# Design review of a minibinder against DegU

The target was the transcriptional regulatory protein DegU from Oceanobacillus, possibly a single domain of it.

Target sequence: MSMTPTSNRTLNFIDEFTLSEKTNLNISIISLRDLDDFKIEPSNTPDLVMIPIYQYNDITQILEQEELKNVKTAIILPNLHMKDTIRLYELDIDGYFVKNMSLNEIISGIRFVHEGYIYVYPELAKDLYEEFLNLSYTLQSRPEGLLTKREWDVLLEISRGNNNEMIARNLEISDKTVKNHVTTVLRKLHVNDRTNAMLLAYRKGWI

Starting binder sequence: MSEEDFKPVKGNILLVIDDDESIEEALLDLDFLIAALSAERPLTPEELQRLIDKRDELKREVREAQ

The two are predicted to dock like this:
């Protein structure tokens, strides 16, 4: 395991932005090859592990480790066209990243996961949404006490692939009201967009 | 997220990288991730771009030295 300090060249540049205090964030690097030998101990438990994954079975094997059960987990997929990605959403994963994300996108995703949300890189969520639309959903169970009837109706319309204009028409409410309901649903479900709201509902068995 | 709700990221992150990735380049990525994530306020798009440009410059220097 590498416990590498910031390089001298980087420290000078970074000090311009941080200005006054030592950071309380530590990021350690290990290679995938070394992961099997890495032992997570109680005094050394990370808050978040970010892992490159190339196939479904890789992640299930890693997630079964007892040391990771209380650790937030993010996966980094090699590209957007992996088959059977819907199965990944059944797993208890906190972040879905793609290898070629820009630095600012990675920063936003890590912050979102750190705050307790499930992050899904938007282009990946788009591909999964298309796969999800090809599935049939015959049973629905509203989470009473969390979503109101109207909020539930909006989520169901999202899962049918309807945009806000169509939702407004179908439910006989204004576009503004639909946007407000979508915003409230996202907040209540602690997800970052409407596609992730639908995928969480699928994971929970509500749809 | 509003600026009044903004909080620096704290704690420990374990980043696993592919076996064929350069450790030296990954360490540069880490340095800039730490700067951005631990900042006391949201960085402006211009500040983020300066960080990205500097990281890319340093990565080129690493590649050319090898």
């Amino acid at each position: 395991m590498s416990m590498t300090p910031t390089s001298n060249r980087t420290l000078n540049f970074i000090d311009e932005f941080t200005l006054s205090e030592k950071t309380n964030l530590n990021i350690s690097i290990i290679s995938l090859r070394d992961l099997d030998d890495f032992k997570i101990e109680p005094s050394n438990t990370p808050d978040l592990v970010m892992i490159p994954i190339y196939q479904y079975n890789d992640i299930t094997q890693i997630l079964e480790q007892e040391e990771l059960k209380n650790v937030k987990t993010a996966i980094i997929l090699p590209n957007l066209h992996m088959k059977d990605t819907i199965r990944l959403y059944e797993l208890d994963i906190d972040g879905y990243f793609v290898k070629n994300m820009s630095l600012n996108e990675i920063i936003s995703g890590i912050r979102f996961v750190h705050e307790g949300y499930i992050y899904v890189y938007p282009e990946l969520a788009k591909d999964l949404y298309e796969e999800f639309l090809n599935l049939s959903y015959t049973l629905q169970s509203r989470p009473e006490g969390l979503l109101t009837k109207r909020e539930w109706d909006v989520l169901l319309e999202i899962s049918r692939g309807n945009n806000n204009e169509m939702i407004a028409r179908n439910l006989e409410i204004s576009d503004k009201t639909v946007k407000n309901h979508v915003t409230t649903v996202l907040r209540k479900l602690h997800v970052n967009d409407r596609t992730n709201a639908m995928l969480l509902a699928y994971r929970k068995g509500w749809i | 997220m509003s600026e009044e709700d903004f909080k620096p990221v704290k704690g420990n992150i374990l980043l696993v990288i592919d076996d064929d990735e350069s450790i030296e380049e990954a360490l540069l990525d880490l340095d800039f991730l730490i700067a951005a994530l631990s900042a006391e306020r949201p960085l402006t798009p211009e500040e983020l771009q300066r960080l990205i440009d500097k990281r890319d410059e340093l990565k080129r220097e690493v590649r050319e030295a090898q």

All structures were computer models, and all effects on binding were predicted from them, not measured.

## The entry to the binder's strand

All told, the Asn12Val variant was predicted to bind far more weakly than its parent, the starting design. Binder Asn12 had made backbone hydrogen bonds with target Asp47 and Leu48. The variant could not be placed reliably on the target, so no particular contact could be blamed.

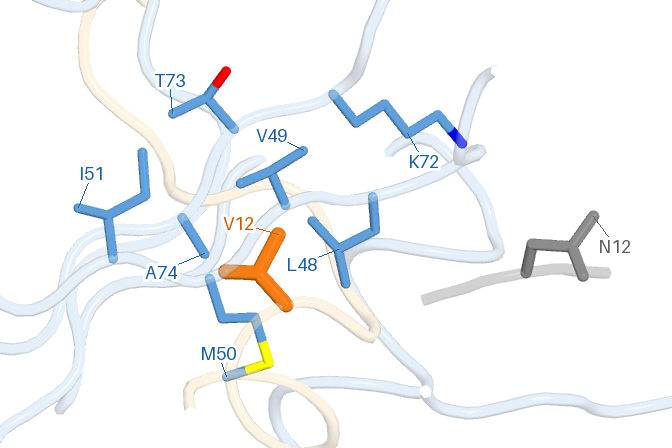
Asn12Val laid onto the parent's pose near target Leu48, Val49 and Lys72, with the old side chain gray, the new one orange and target residues blue. Each close-up shows one of several predicted models, with close polar atoms joined by dashes; the description keeps to bonds found in a majority of the models.

For Gly11Thr, in the adjoining loop, predicted binding worsened greatly. Binder Gly11 had paired with the backbone of target Asn24 and Asn26, whereas the threonine variant had no dependable binding pose. A branched side chain may not have suited the space or backbone shape there.

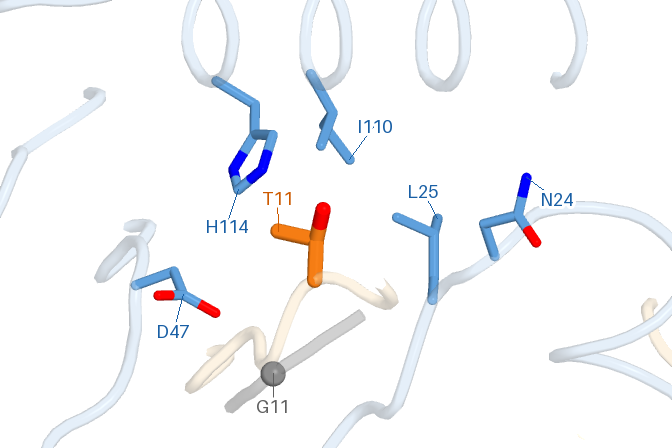
Gly11Thr beside target Asn24, Leu25, Asp47 and His114.

If Gly11Trp was made instead, the binder was expected to bind far worse. Tryptophan lay against target Asp47, Leu48, Lys72, Val113 and His114 and kept the backbone bond to Asn26, but lost the one to Asn24. Together, the two substitutions suggested that glycine's small size or flexibility mattered more than added packing. The starting design remained the parent.

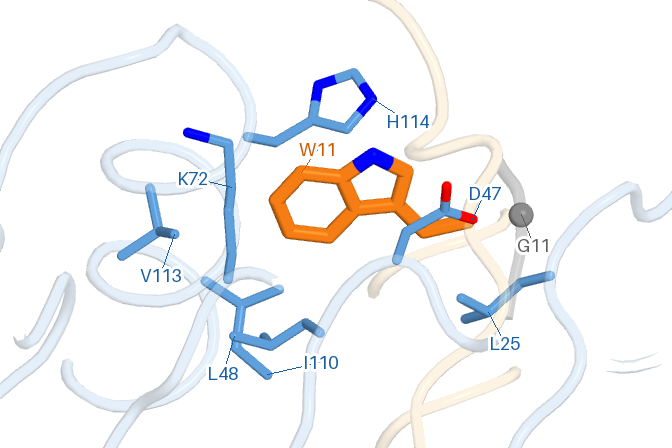
Gly11Trp among target Asp47, Leu48, Lys72, Val113 and His114.

## The first helix

Set against the parent, Leu28Val gave better predicted binding and was carried forward. Binder Leu28 had only grazed target Thr10, and valine made no consistent target contact. Elsewhere, binder Leu48 began to pack against target Asn104. The helices may have settled differently, but the local contacts did not explain the gain.

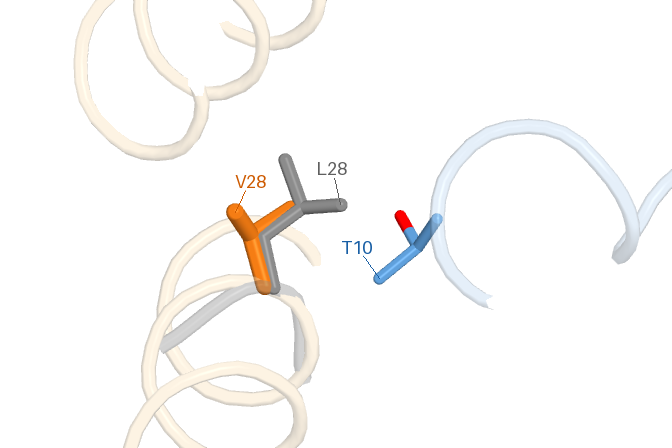
Leu28Val near target Thr10.

When Leu27Gln was modeled, the stability of the complex was essentially unaffected, and the edit was not kept. Binder Leu27 had rested on target Ile29, which the polar glutamine only brushed. Binder Leu15 also lost contact with that residue, and binder Val16 with target Leu35, while binder Val62 reached target Thr6. The leucine's packing appeared dispensable.

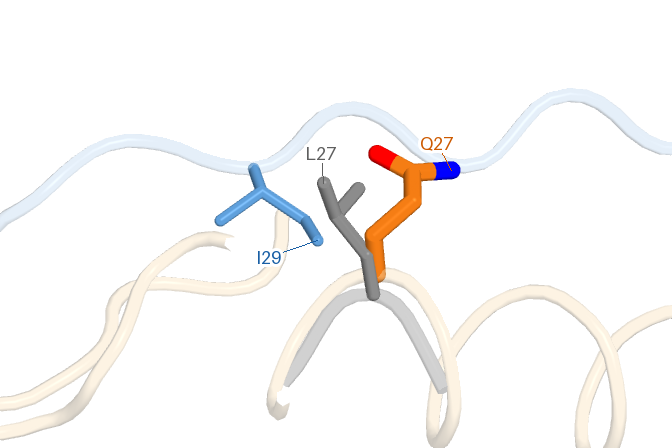
Leu27Gln next to target Ile29.

With Ile34Thr, predicted binding came out stronger, and this variant became the parent. Binder Ile34 had packed against target Ile27, while the smaller threonine lightly touched target Thr23, Leu25 and Ile27. Binder Phe32 gained contact with target Ile14, and binder Arg50 lost it with target Phe17. Reduced bulk may have let the helix seat more comfortably, since direct packing at the site did not increase.

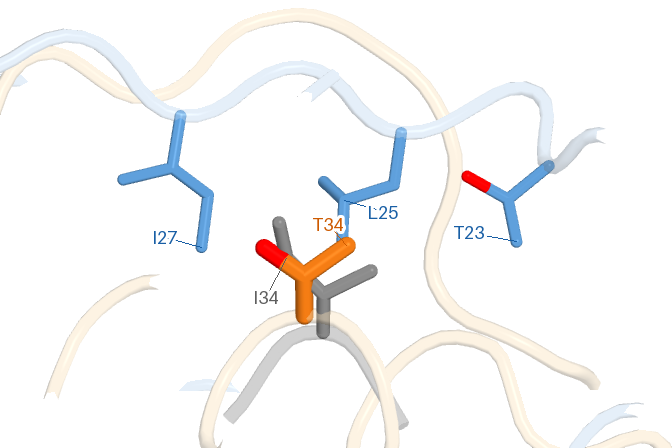
Ile34Thr facing target Thr23, Leu25 and Ile27.

## The loop after the strand and the two helices

Overall, the Asp19Gly variant was predicted to bind much like the parent and was not adopted. Binder Asp19 had hydrogen-bonded to the backbone of target Leu32 and Arg33, also packing and forming a salt bridge with Arg33. Glycine replaced all this with a bond from its own backbone to that of target Leu32, and binder Asp18 lost its packing on target Pro52 and Tyr54. The backbone bond, with new packing by binder Val16 and Ile17, may have compensated.

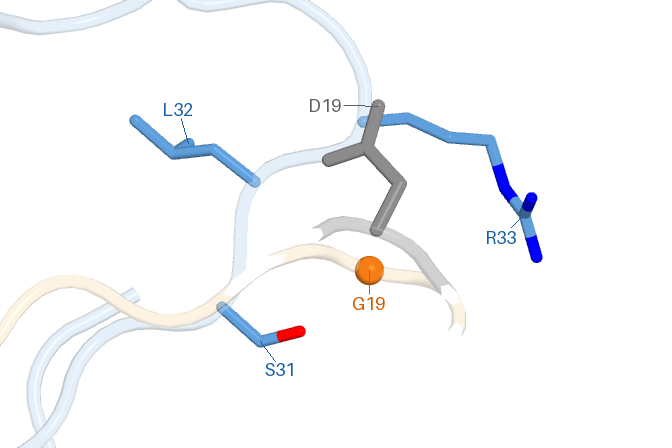
Asp19Gly beside target Ser31, Leu32 and Arg33.

In the case of Glu61Asp, computed binding held, and the parent was retained. Neither acidic side chain made lasting contact with the target from this position on the second helix, which probably explained why shortening it mattered little.

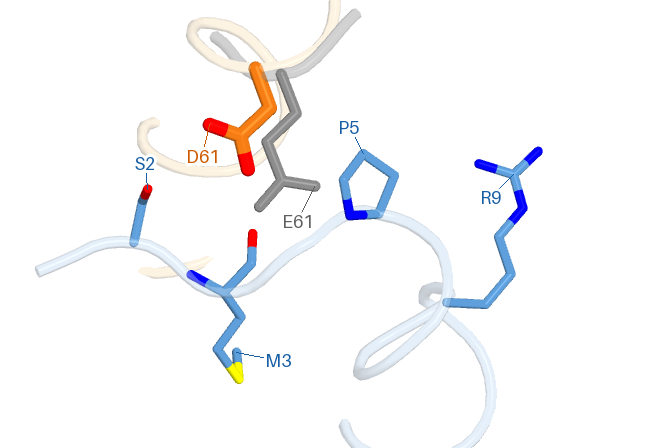
Glu61Asp with target Ser2, Met3, Pro5 and Arg9.

If the binder carried Ser38Asn, it was expected to bind worse, so the edit was dropped. Binder Ser38, on the first helix, had fitted against target Thr23 and Leu25. Asparagine kept the Leu25 contact and hydrogen-bonded to Thr23. That bond may not have repaid the cost of fitting a larger polar group beside a hydrophobic surface.

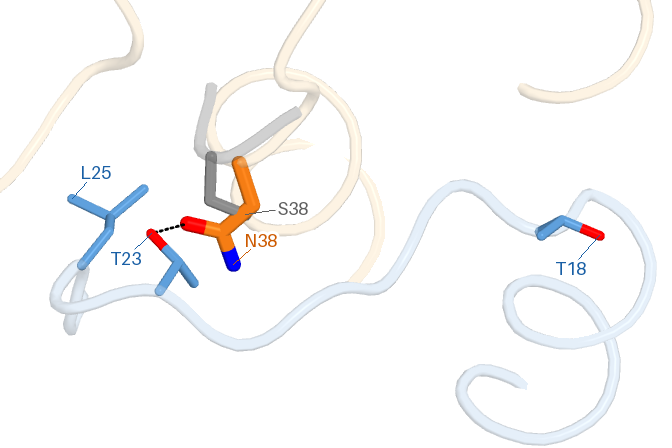
Ser38Asn near target Thr18, Thr23 and Leu25.

Compared with the parent, Leu30Tyr was worse in predicted binding and was set aside. Binder Leu30 had lain across target Ile27, Ser28 and Ile29. Tyrosine still met both isoleucines but no longer Ser28. Its rigid ring and hydroxyl probably matched this largely aliphatic face of the target strand less well.

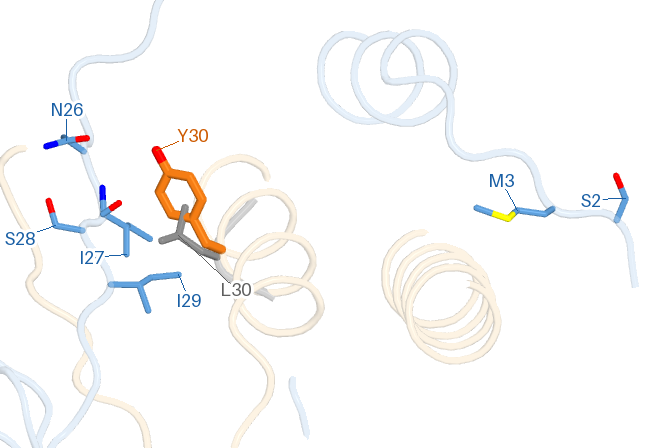
Leu30Tyr over target Ile27, Ser28 and Ile29.

When Leu48Lys was modeled, the complex was destabilized, and leucine stayed. Binder Leu48, on the second helix, had packed against target Asn104, which lysine scarcely reached. Renewed contact between binder Arg50 and target Phe17 did not make up the difference. The Asn104 contact had appeared with Leu28Val, so both results were consistent with a benefit from nonpolar packing here.

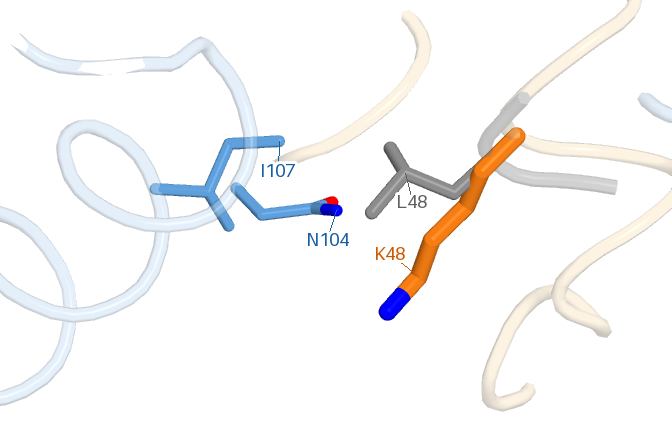
Leu48Lys near target Asn104 and Ile107.

## The strand and its acidic loop

With Leu15Val, predicted binding came out about equal to that of the parent, which was kept. Both binder residues made backbone hydrogen bonds with target Ser28 and Ile30, while side-chain packing moved from target Ile29 to Met50. Valine suits strands, and exchanging one hydrophobic contact for another seemed tolerable with the pairing intact.

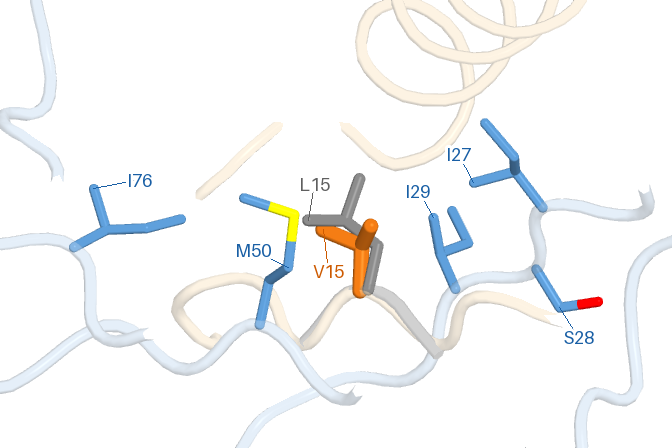
Leu15Val among target Ile27, Ser28, Ile29 and Met50.

On balance, the Asp18Val variant was predicted to bind more weakly and was not retained. Binder Asp18 had packed against target Pro52 and Tyr54, with a hydrogen bond to Tyr54 and a salt bridge to target Lys99. Valine offered only packing, against target Leu35 and Pro52, and neighboring binder Asp19 lost its bonds to the target backbone. The missing polar interactions were the likely cause, since Asp19Gly had removed Asp18's packing without a net penalty.

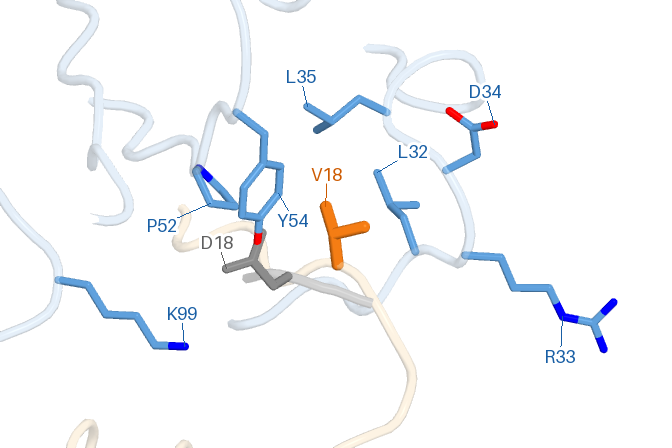
Asp18Val among target Leu35, Pro52, Tyr54 and Lys99.

As for Asp19Glu, predicted binding worsened despite the conserved charge, and the parent stood. Glutamate still lay against target Arg33 but lost the salt bridge and the hydrogen bonds to the backbone of target Leu32 and Arg33. Aspartate and glycine had each bonded to Leu32, suggesting that close approach to that backbone counted for more than charge and that glutamate was too long.

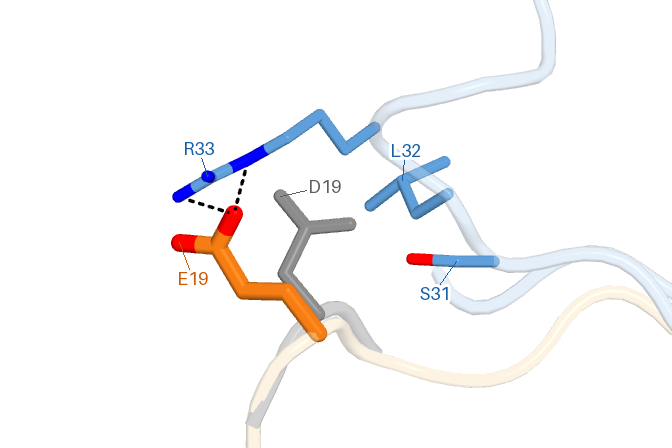
Asp19Glu beside target Ser31, Leu32 and Arg33.

## Where the first helix meets a target helix

If Ala36Val was introduced, the binder was expected to bind better, and the edit was carried forward. Like binder Ala36, valine packed against target Ile107, and its backbone also hydrogen-bonded to target Arg111. Binder Leu15 gained packing against target Ile27 and Met50, while binder Phe32 left target Ile14 and replaced binder Leu33 against target Leu103. A modestly larger hydrophobic group may have improved the fit of the whole helix.

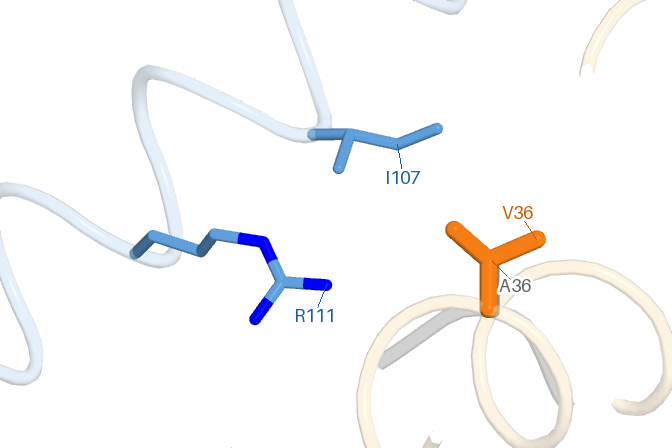
Ala36Val against target Ile107 and Arg111.

## The interface as a whole

The best design combined Leu28Val, Ile34Thr and Ala36Val. It was predicted to bind far better than the starting design, with a confidently modeled interface.

Final binder sequence: MSEEDFKPVKGNILLVIDDDESIEEALVDLDFLTAVLSAERPLTPEELQRLIDKRDELKREVREAQ

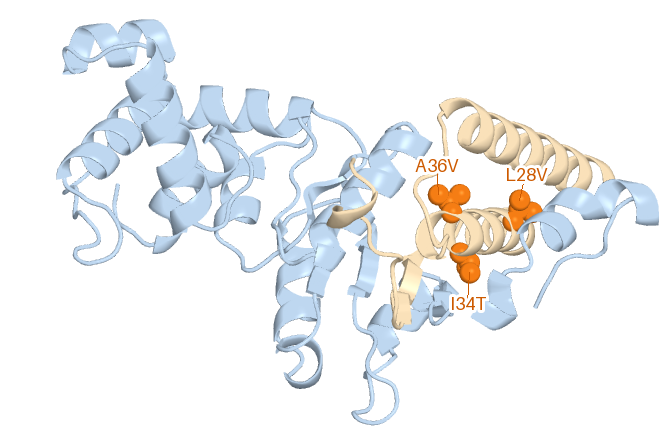
The final complex, with the target pale blue, the binder pale orange and the side chains from Leu28Val, Ile34Thr and Ala36Val as orange spheres.

The predictions favored a binder whose residues 11 to 17 paired by backbone hydrogen bonds with two target segments, Asn24 to Leu32 and Asp47 to Met50. Binder Gly11 and Asn12 were the most sensitive positions tested. Hydrophobic side chains followed along the strand, with leucine or valine acceptable at 15. In the next loop, the models preferred binder Asp18 facing target Tyr54 and Lys99, and aspartate or glycine at 19 to bond with target Leu32.

On the binder's helices, the predictions favored Leu30 over target Ile27 and Ile29, Val36 against target Ile107 and Leu48 against target Asn104, with compact residues at 28, 34 and 38. Binder positions 27 and 61 tolerated the edits tried. The changes to avoid, by these predictions, were added bulk at binder positions 11, 30 and 38, valine at 12 or 18, a longer acid at 19 and lysine at 48.